A nanobody against adenosylcobinamide kinase

The surface this nanobody covered on a Bacillaceae adenosylcobinamide kinase was a patchwork of loops and helices, with aromatic and other hydrophobic side chains lying among charged ones.

Target sequence: MQLVIGGAFSGKRNVVKNRHPGKLAWISAYDGRAVTEWKSCWDENATLVLEGWEKWLEDAIIQENDDEAVRKTLRNHFHYLMKEEQMRGEEVVLVMLEMGRGIVPMDSHYRRVRDLSGWVAQDAASLAREVHYVWHGVSERMK

Starting nanobody: QVQLQESGGGLVQAGGSLRLSCAASGNSSSRYLMGWYRQAPGKEREFVAAIDKFGSTNYADSVKGRFTISRDNAKNTVYLQMNSLKPEDTAVYYCASAEGLYWGQGTQVTVSS

Predicted structure:
Amino acid sequence: MQLVIGGAFSGKRNVVKNRHPGKLAWISAYDGRAVTEWKSCWDENATLVLEGWEKWLEDAIIQENDDEAVRKTLRNHFHYLMKEEQMRGEEVVLVMLEMGRGIVPMDSHYRRVRDLSGWVAQDAASLAREVHYVWHGVSERMK
Amino acid sequence: QVQLQESGGGLVQAGGSLRLSCAASGNSSSRYLMGWYRQAPGKEREFVAAIDKFGSTNYADSVKGRFTISRDNAKNTVYLQMNSLKPEDTAVYYCASAEGLYWGQGTQVTVSS
């Protein structure tokens, strides 16, 4: 499992396409798709790309007040994806937004999303075989 | 379906100001991340500014301090306030959403000396 992380419009999509030139099954939260759609949309011989985890996380916290429960749910998704990756012999790529760059208004909902996104990214990084940080269209391998 | 419509381009003298608007319609999830790119004749499209749903902003170094991105969530509109314009800012400006998944048609900005 690989993690690609960086700021908004840092070039994360191009980094994924360049590193994975084969067939891609691309599931994006920004296209209104649910994270669970990979179960029906992961074609044979395709690398699975899951983009917009901060949006899926925000959707989860609307329905759950316990941040540790949300974090655990997302961590369990990563474990399930790792198992499916091995069973299929294909790769999973997680694409995550690095939140909190620049000057931002500070409100409790934003802080909750930002902090929890940080914890979820740490969990993903600990489970991933490779971690790539993307900045200005350039990536650096961190793990 | 996501649609992005830019407006506010035009001709302006160096040192002047323009405000671009991008009206977004369709899937609200695509508005989580909004940004502006520009393309000058004979050059590659380059990043200008981005704003997230919470108002967090990021800028290209060439426009920091001169350009301000903002959003009005009630109107589903993103703005680019461009001050202290230079001839080098002459380009077609594109609105983009969802990390570049969706693009507008572009609006011409021309800065005369």

The structures and outcomes here were computed, not measured, with each change judged by how a model rated the interface. Numbering runs sequentially along each chain, without an antibody scheme. Each mutant was built on and compared with the baseline, the best design up to then.

Initially, the nanobody's CDR1 lay along the target's Y30, and CDR2 reached toward its E58 and Y110. CDR3 met the target's K12, R13 and D31, while residues from all three loops and the framework gathered around its F9.

The predicted verdict on Y32->I + E99->I was greatly reduced binding. In CDR1, Y32 had rested against the target's Y30, E54 and K55. In CDR3, E99 had formed a salt bridge with the target's K12 and a hydrogen bond to its F9 backbone. Isoleucine offers neither a ring nor a charge, and the model could not place this mutant reliably. Either loss could have been responsible.

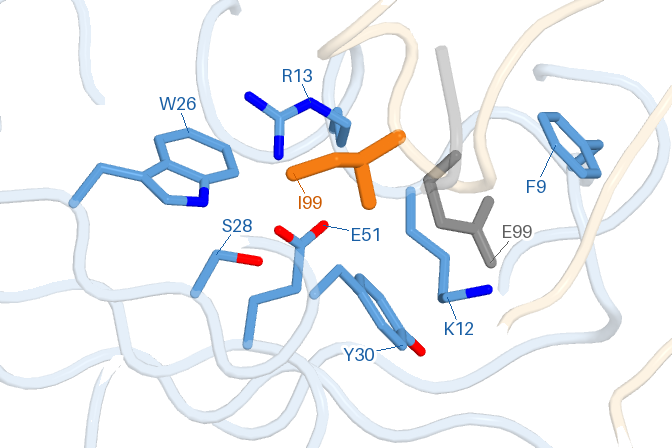
E99->I laid onto the earlier pose near the target's F9, K12 and R13, with the old side chain gray, the new one orange and target residues blue. Only one of the repeated predictions is pictured each time, with dashes for its possible hydrogen bonds; the text follows the consensus of the predictions, so the two can differ.

The A96->I + A98->W mutant, set against the baseline, was predicted to be a much weaker binder. These CDR3 alanines had sat against the target's F9 and Y30, respectively. No dependable complex emerged with the larger side chains, perhaps because a methyl group already filled the available room.

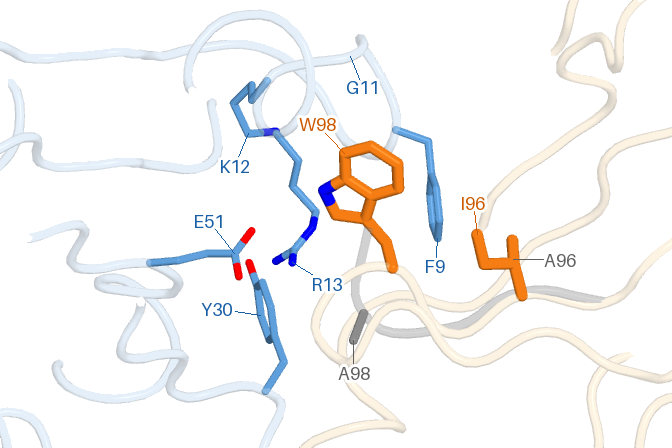
A96->I + A98->W laid onto the earlier pose, with the target's F9, R13 and Y30.

With R31->Y + G100->A in place, predicted binding stayed about level. Neither arginine nor tyrosine at CDR1 position 31 kept a steady hold on the target. In CDR3, G100 had only grazed the target's F9, whereas alanine's methyl group settled against it. The extra contact brought no clear benefit in this pairing, and the baseline stood.

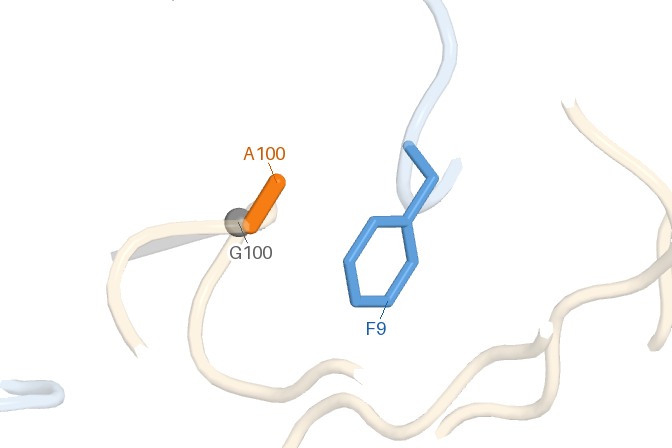
G100->A beside the target's F9.

For G100->A + L101->A, predicted binding improved. A100 again met the target's F9, while shortening its CDR3 neighbor gave up leucine's contact with the target's D31 and most of that with R13. A bulky hydrophobic group may have been a poor partner for those charged residues, though neither replacement was tried alone. This mutant became the baseline.

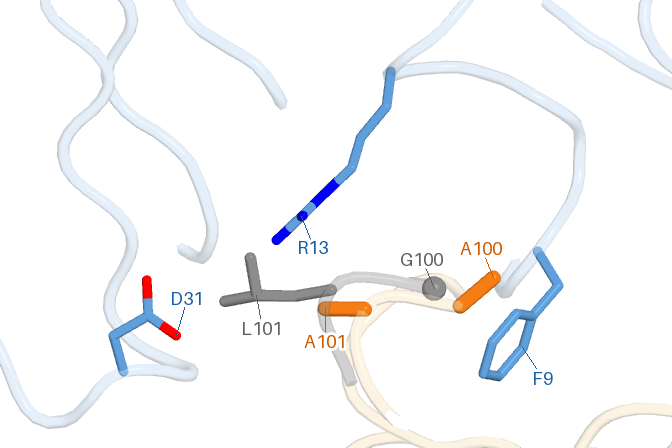
G100->A + L101->A with the target's F9, R13 and D31.

The model's verdict on A50->E + F54->V, both in CDR2, was far weaker binding. A50 had touched the target's A8 and F9, and F54 had spread across its E58, M99, Y110 and V113. The mutant had no trustworthy placement. Glutamate may have brought a charge into a nonpolar spot, and valine has much less surface to offer than phenylalanine.

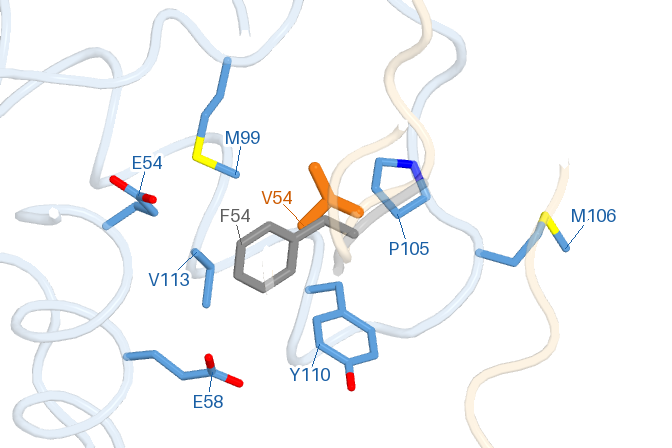
F54->V with the target's E58, M99, Y110 and V113.

The K53->N + A98->F mutant was predicted to bind much less well than the baseline. K53, in CDR2, had made a salt bridge with the target's E58 and leaned on its Y110, and asparagine is both shorter and uncharged. Phenylalanine again put a ring where A98 had fitted against the target's Y30. The model found no convincing arrangement, leaving lost charge and crowding both plausible.

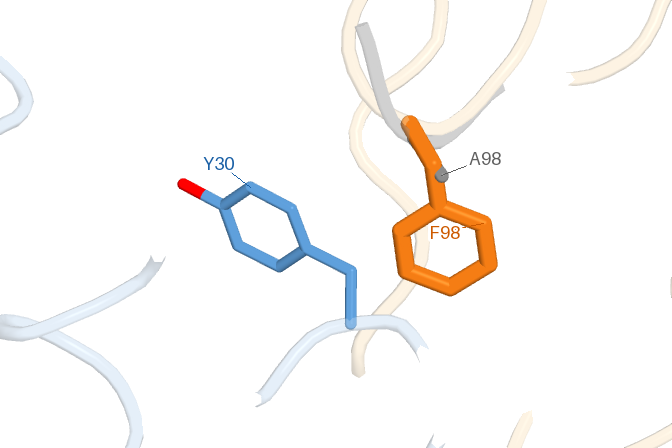
A98->F beside the target's Y30.

With N58->S + A96->F, predicted binding fell steeply. In the baseline, CDR2's N58 hydrogen-bonded to the backbone of the target's A8, and A96 just brushed its F9. Serine may have been too short for that bond, or phenylalanine too large for its spot. The mutant's position was too uncertain to tell.

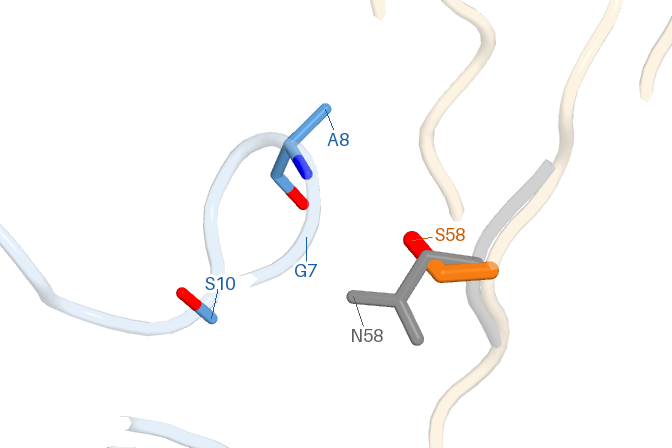
N58->S laid onto the earlier pose, near the target's G7, A8 and S10.

For S30->Q + Y102->V, modelled binding suffered badly. In CDR1, glutamine kept the backbone-to-backbone hydrogen bond with the target's Y30 but lost serine's additional bond to that backbone. At the end of CDR3, Y102 had hydrogen-bonded to the target's D31, while valine made no lasting contact. Losing a donor for that acidic side chain was one likely cost.

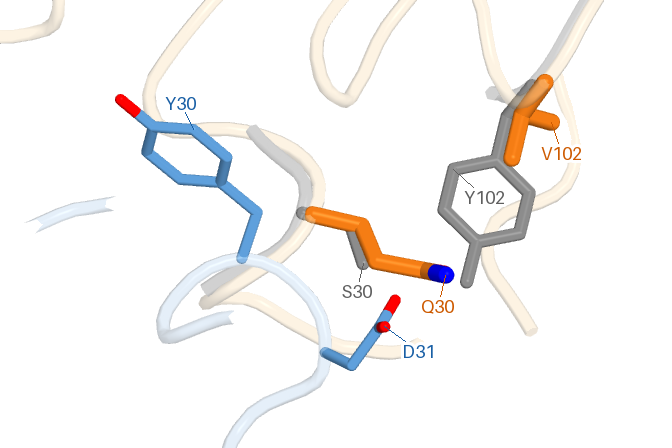
S30->Q + Y102->V with the target's Y30 and D31.

The computed verdict on S56->A + Y102->W was sharply reduced binding. CDR2's S56 had hydrogen-bonded to the backbone of the target's G100, whereas alanine only skimmed its V138. Tryptophan did not take over the bond from Y102 to the target's D31, suggesting that an aromatic ring was not enough there. The nanobody's L33 and F54 also lost touch with the target's A8 and E58, respectively.

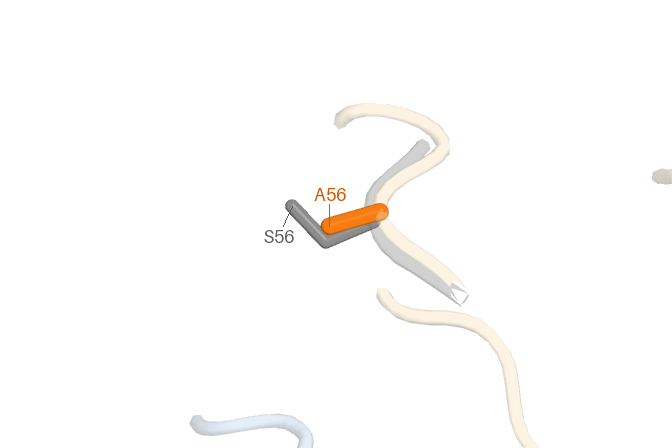
S56->A, with the old binder laid onto the new pose and no target residue close enough to draw.

The S30->A + Y32->F mutant, compared with the baseline, was a stronger binder in the prediction. A30 retained the backbone pairing with the target's Y30, so serine's hydroxyl appeared dispensable. F32 still lay against the target's Y30, E54 and K55, though it gave up the hydrogen bond that tyrosine had made to E58 in the baseline. Elsewhere, the nanobody's N27 gained a bond to the target's Y30 backbone, and K53 nestled against its E58. The two CDR1 trims may have let the loop seat better, and both were carried forward.

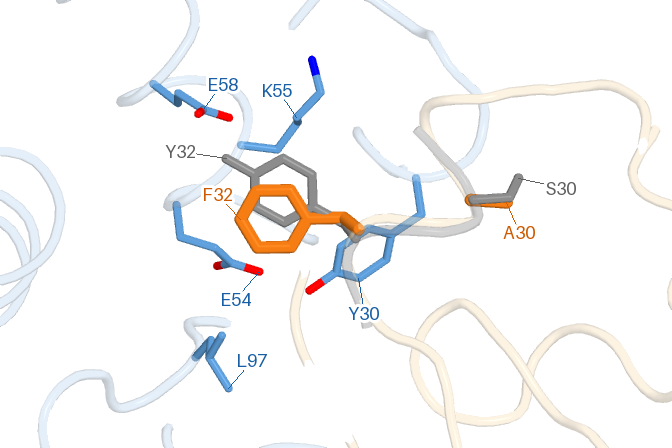
S30->A + Y32->F with the target's Y30, E54, K55 and E58.

With S56->H + A100->V in place, predicted binding fell. S56 had only lightly met the target's I103 and Y110, while histidine pressed against its M99, G100 and R114. Valine kept alanine's contact with the target's F9. Around the target's A8, the nanobody's L33 and E99 let go as A50 and N58 engaged. These mixed shifts did not clearly explain the decline.

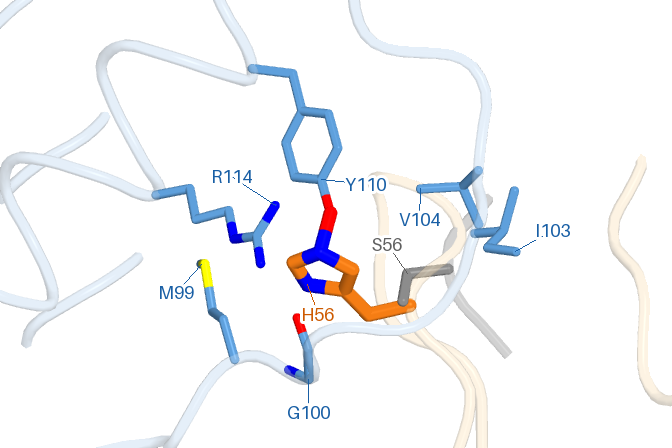
S56->H with the target's M99, G100 and R114.

For F32->W + E99->D, predicted binding improved. Tryptophan kept phenylalanine's contacts, extended to the target's L97 and M99, and hydrogen-bonded to its E58. An indole plausibly suited this spot by offering both a broad nonpolar face and a donor. Aspartate preserved the salt bridge to the target's K12 and the bond to its F9 backbone, but lost contact with its A8, R13 and Y30 and sat near the like-charged E51. The pair became the baseline, with their separate contributions unknown.

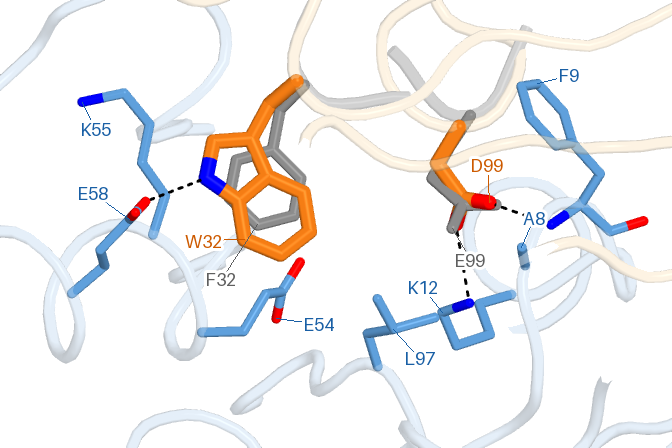
F32->W + E99->D with the target's F9, K12, E58 and L97.

The predicted verdict on D99->F + Y102->H was a large loss of binding. Phenylalanine could not reproduce aspartate's salt bridge to the target's K12. Histidine can donate a hydrogen bond, but may have lacked tyrosine's reach to the target's D31. The model could not settle on a complex, so both explanations remained tentative.

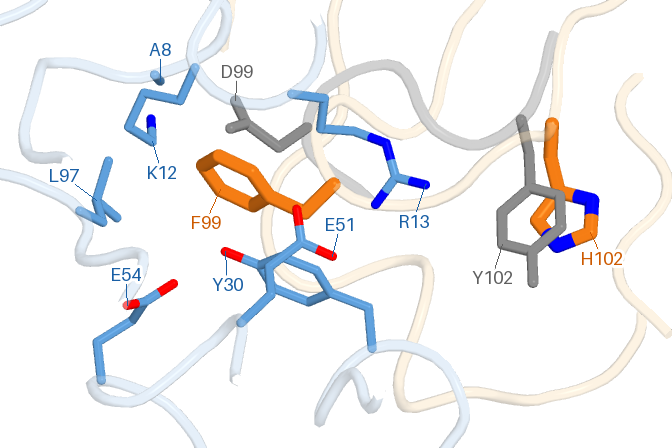
D99->F + Y102->H laid onto the earlier pose, near the target's K12, R13, Y30 and E51.

The F54->V + S56->G mutant was predicted to be far weaker than the baseline. F54 had covered the target's E58, M99, H109, Y110 and V113, but valine held on to none of them. In this baseline, S56 bonded to the target's I103 backbone and touched its V104 and Y110, while glycine merely brushed its V138. Contacts also vanished in CDR1 and CDR3, suggesting that this part of CDR2 helped position the whole nanobody.

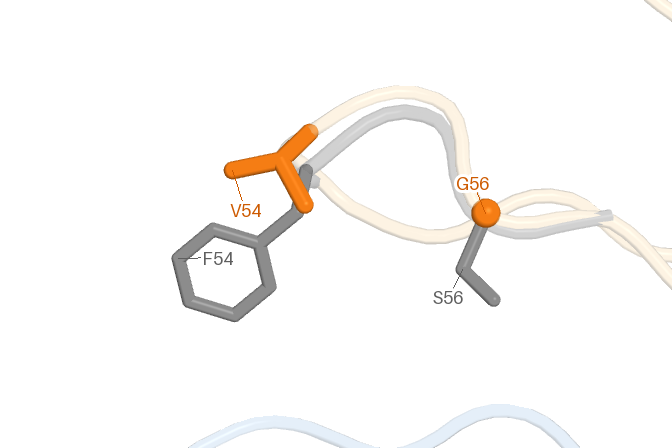
F54->V + S56->G, with the old binder laid onto the new pose and no target residue close enough to draw.

With L33->I + D99->I, computed binding dropped a long way. In CDR1, I33 touched the same target residues as leucine had: A8, F9, Y30 and L97. I99, however, lost the salt bridge to the target's K12 and the bond to its F9 backbone, making only glancing contact with R13, Y30 and D31. The nanobody's Y37 lost its own bond to that backbone, and A100 slipped off the target's F9. The missing acid was the likelier cause.

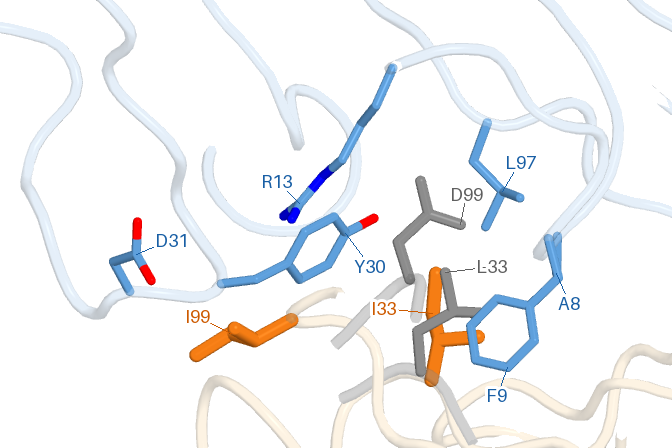
L33->I + D99->I near the target's F9, R13, Y30 and L97, with the old binder laid onto the new pose.

For A96->D + D99->L, predicted binding suffered heavily. The pair put a charge where alanine had met the target's F9 ring, and a hydrocarbon where aspartate had paired with its K12. Both seemed mismatched to their surroundings, and the model gave no reliable structure for the complex.

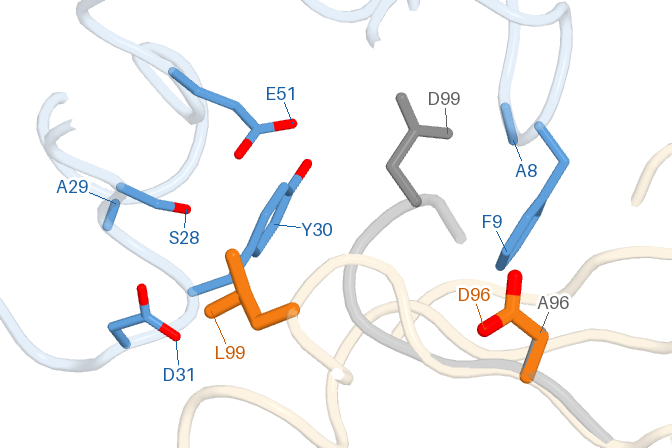
A96->D + D99->L laid onto the earlier pose, near the target's F9, Y30 and E51.

The best design overall was the baseline reached with F32->W + E99->D. Relative to the start, it carried S30->A + Y32->W + E99->D + G100->A + L101->A. It had a confidently modelled interface and was predicted to bind far better than the starting nanobody.

Final nanobody: QVQLQESGGGLVQAGGSLRLSCAASGNSSARWLMGWYRQAPGKEREFVAAIDKFGSTNYADSVKGRFTISRDNAKNTVYLQMNSLKPEDTAVYYCASADAAYWGQGTQVTVSS

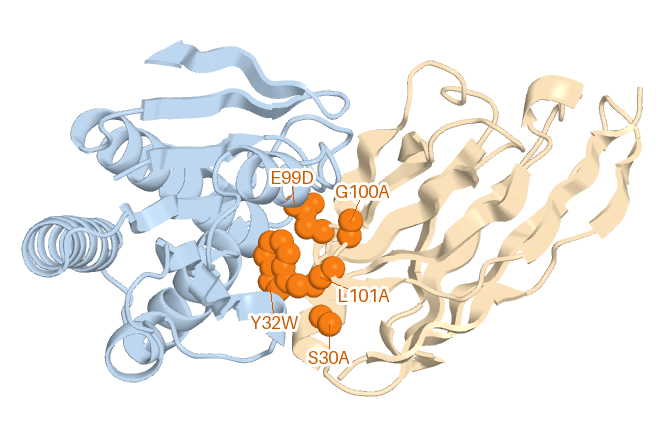
The whole final complex, with the target pale blue, the binder pale orange and side chains that differ from the start as orange spheres.

Against this target, the predictions favored surrounding its F9 with the nanobody's L33, framework Y37 and F47, and small alanines at 50, 96 and 100. They favored an aromatic at nanobody position 32, with tryptophan in the best design, and phenylalanine at 54 against the target's M99 and Y110. Alanine suited nanobody positions 30, 98 and 101. The preferred polar partners were an acid at 99 for the target's K12, lysine at 53 for its E58, tyrosine at 102 for its D31, and serine at 56 for its loop backbone around I103.

The predictions disfavored hydrophobic residues at nanobody position 99, bulk at 96 or 98, charge beside the target's F9 ring, valine at 54, and the alternatives tried at 56 and 102. Because replacements always came in pairs, the firmest lessons were those that recurred with different partners, above all keeping an acid at 99.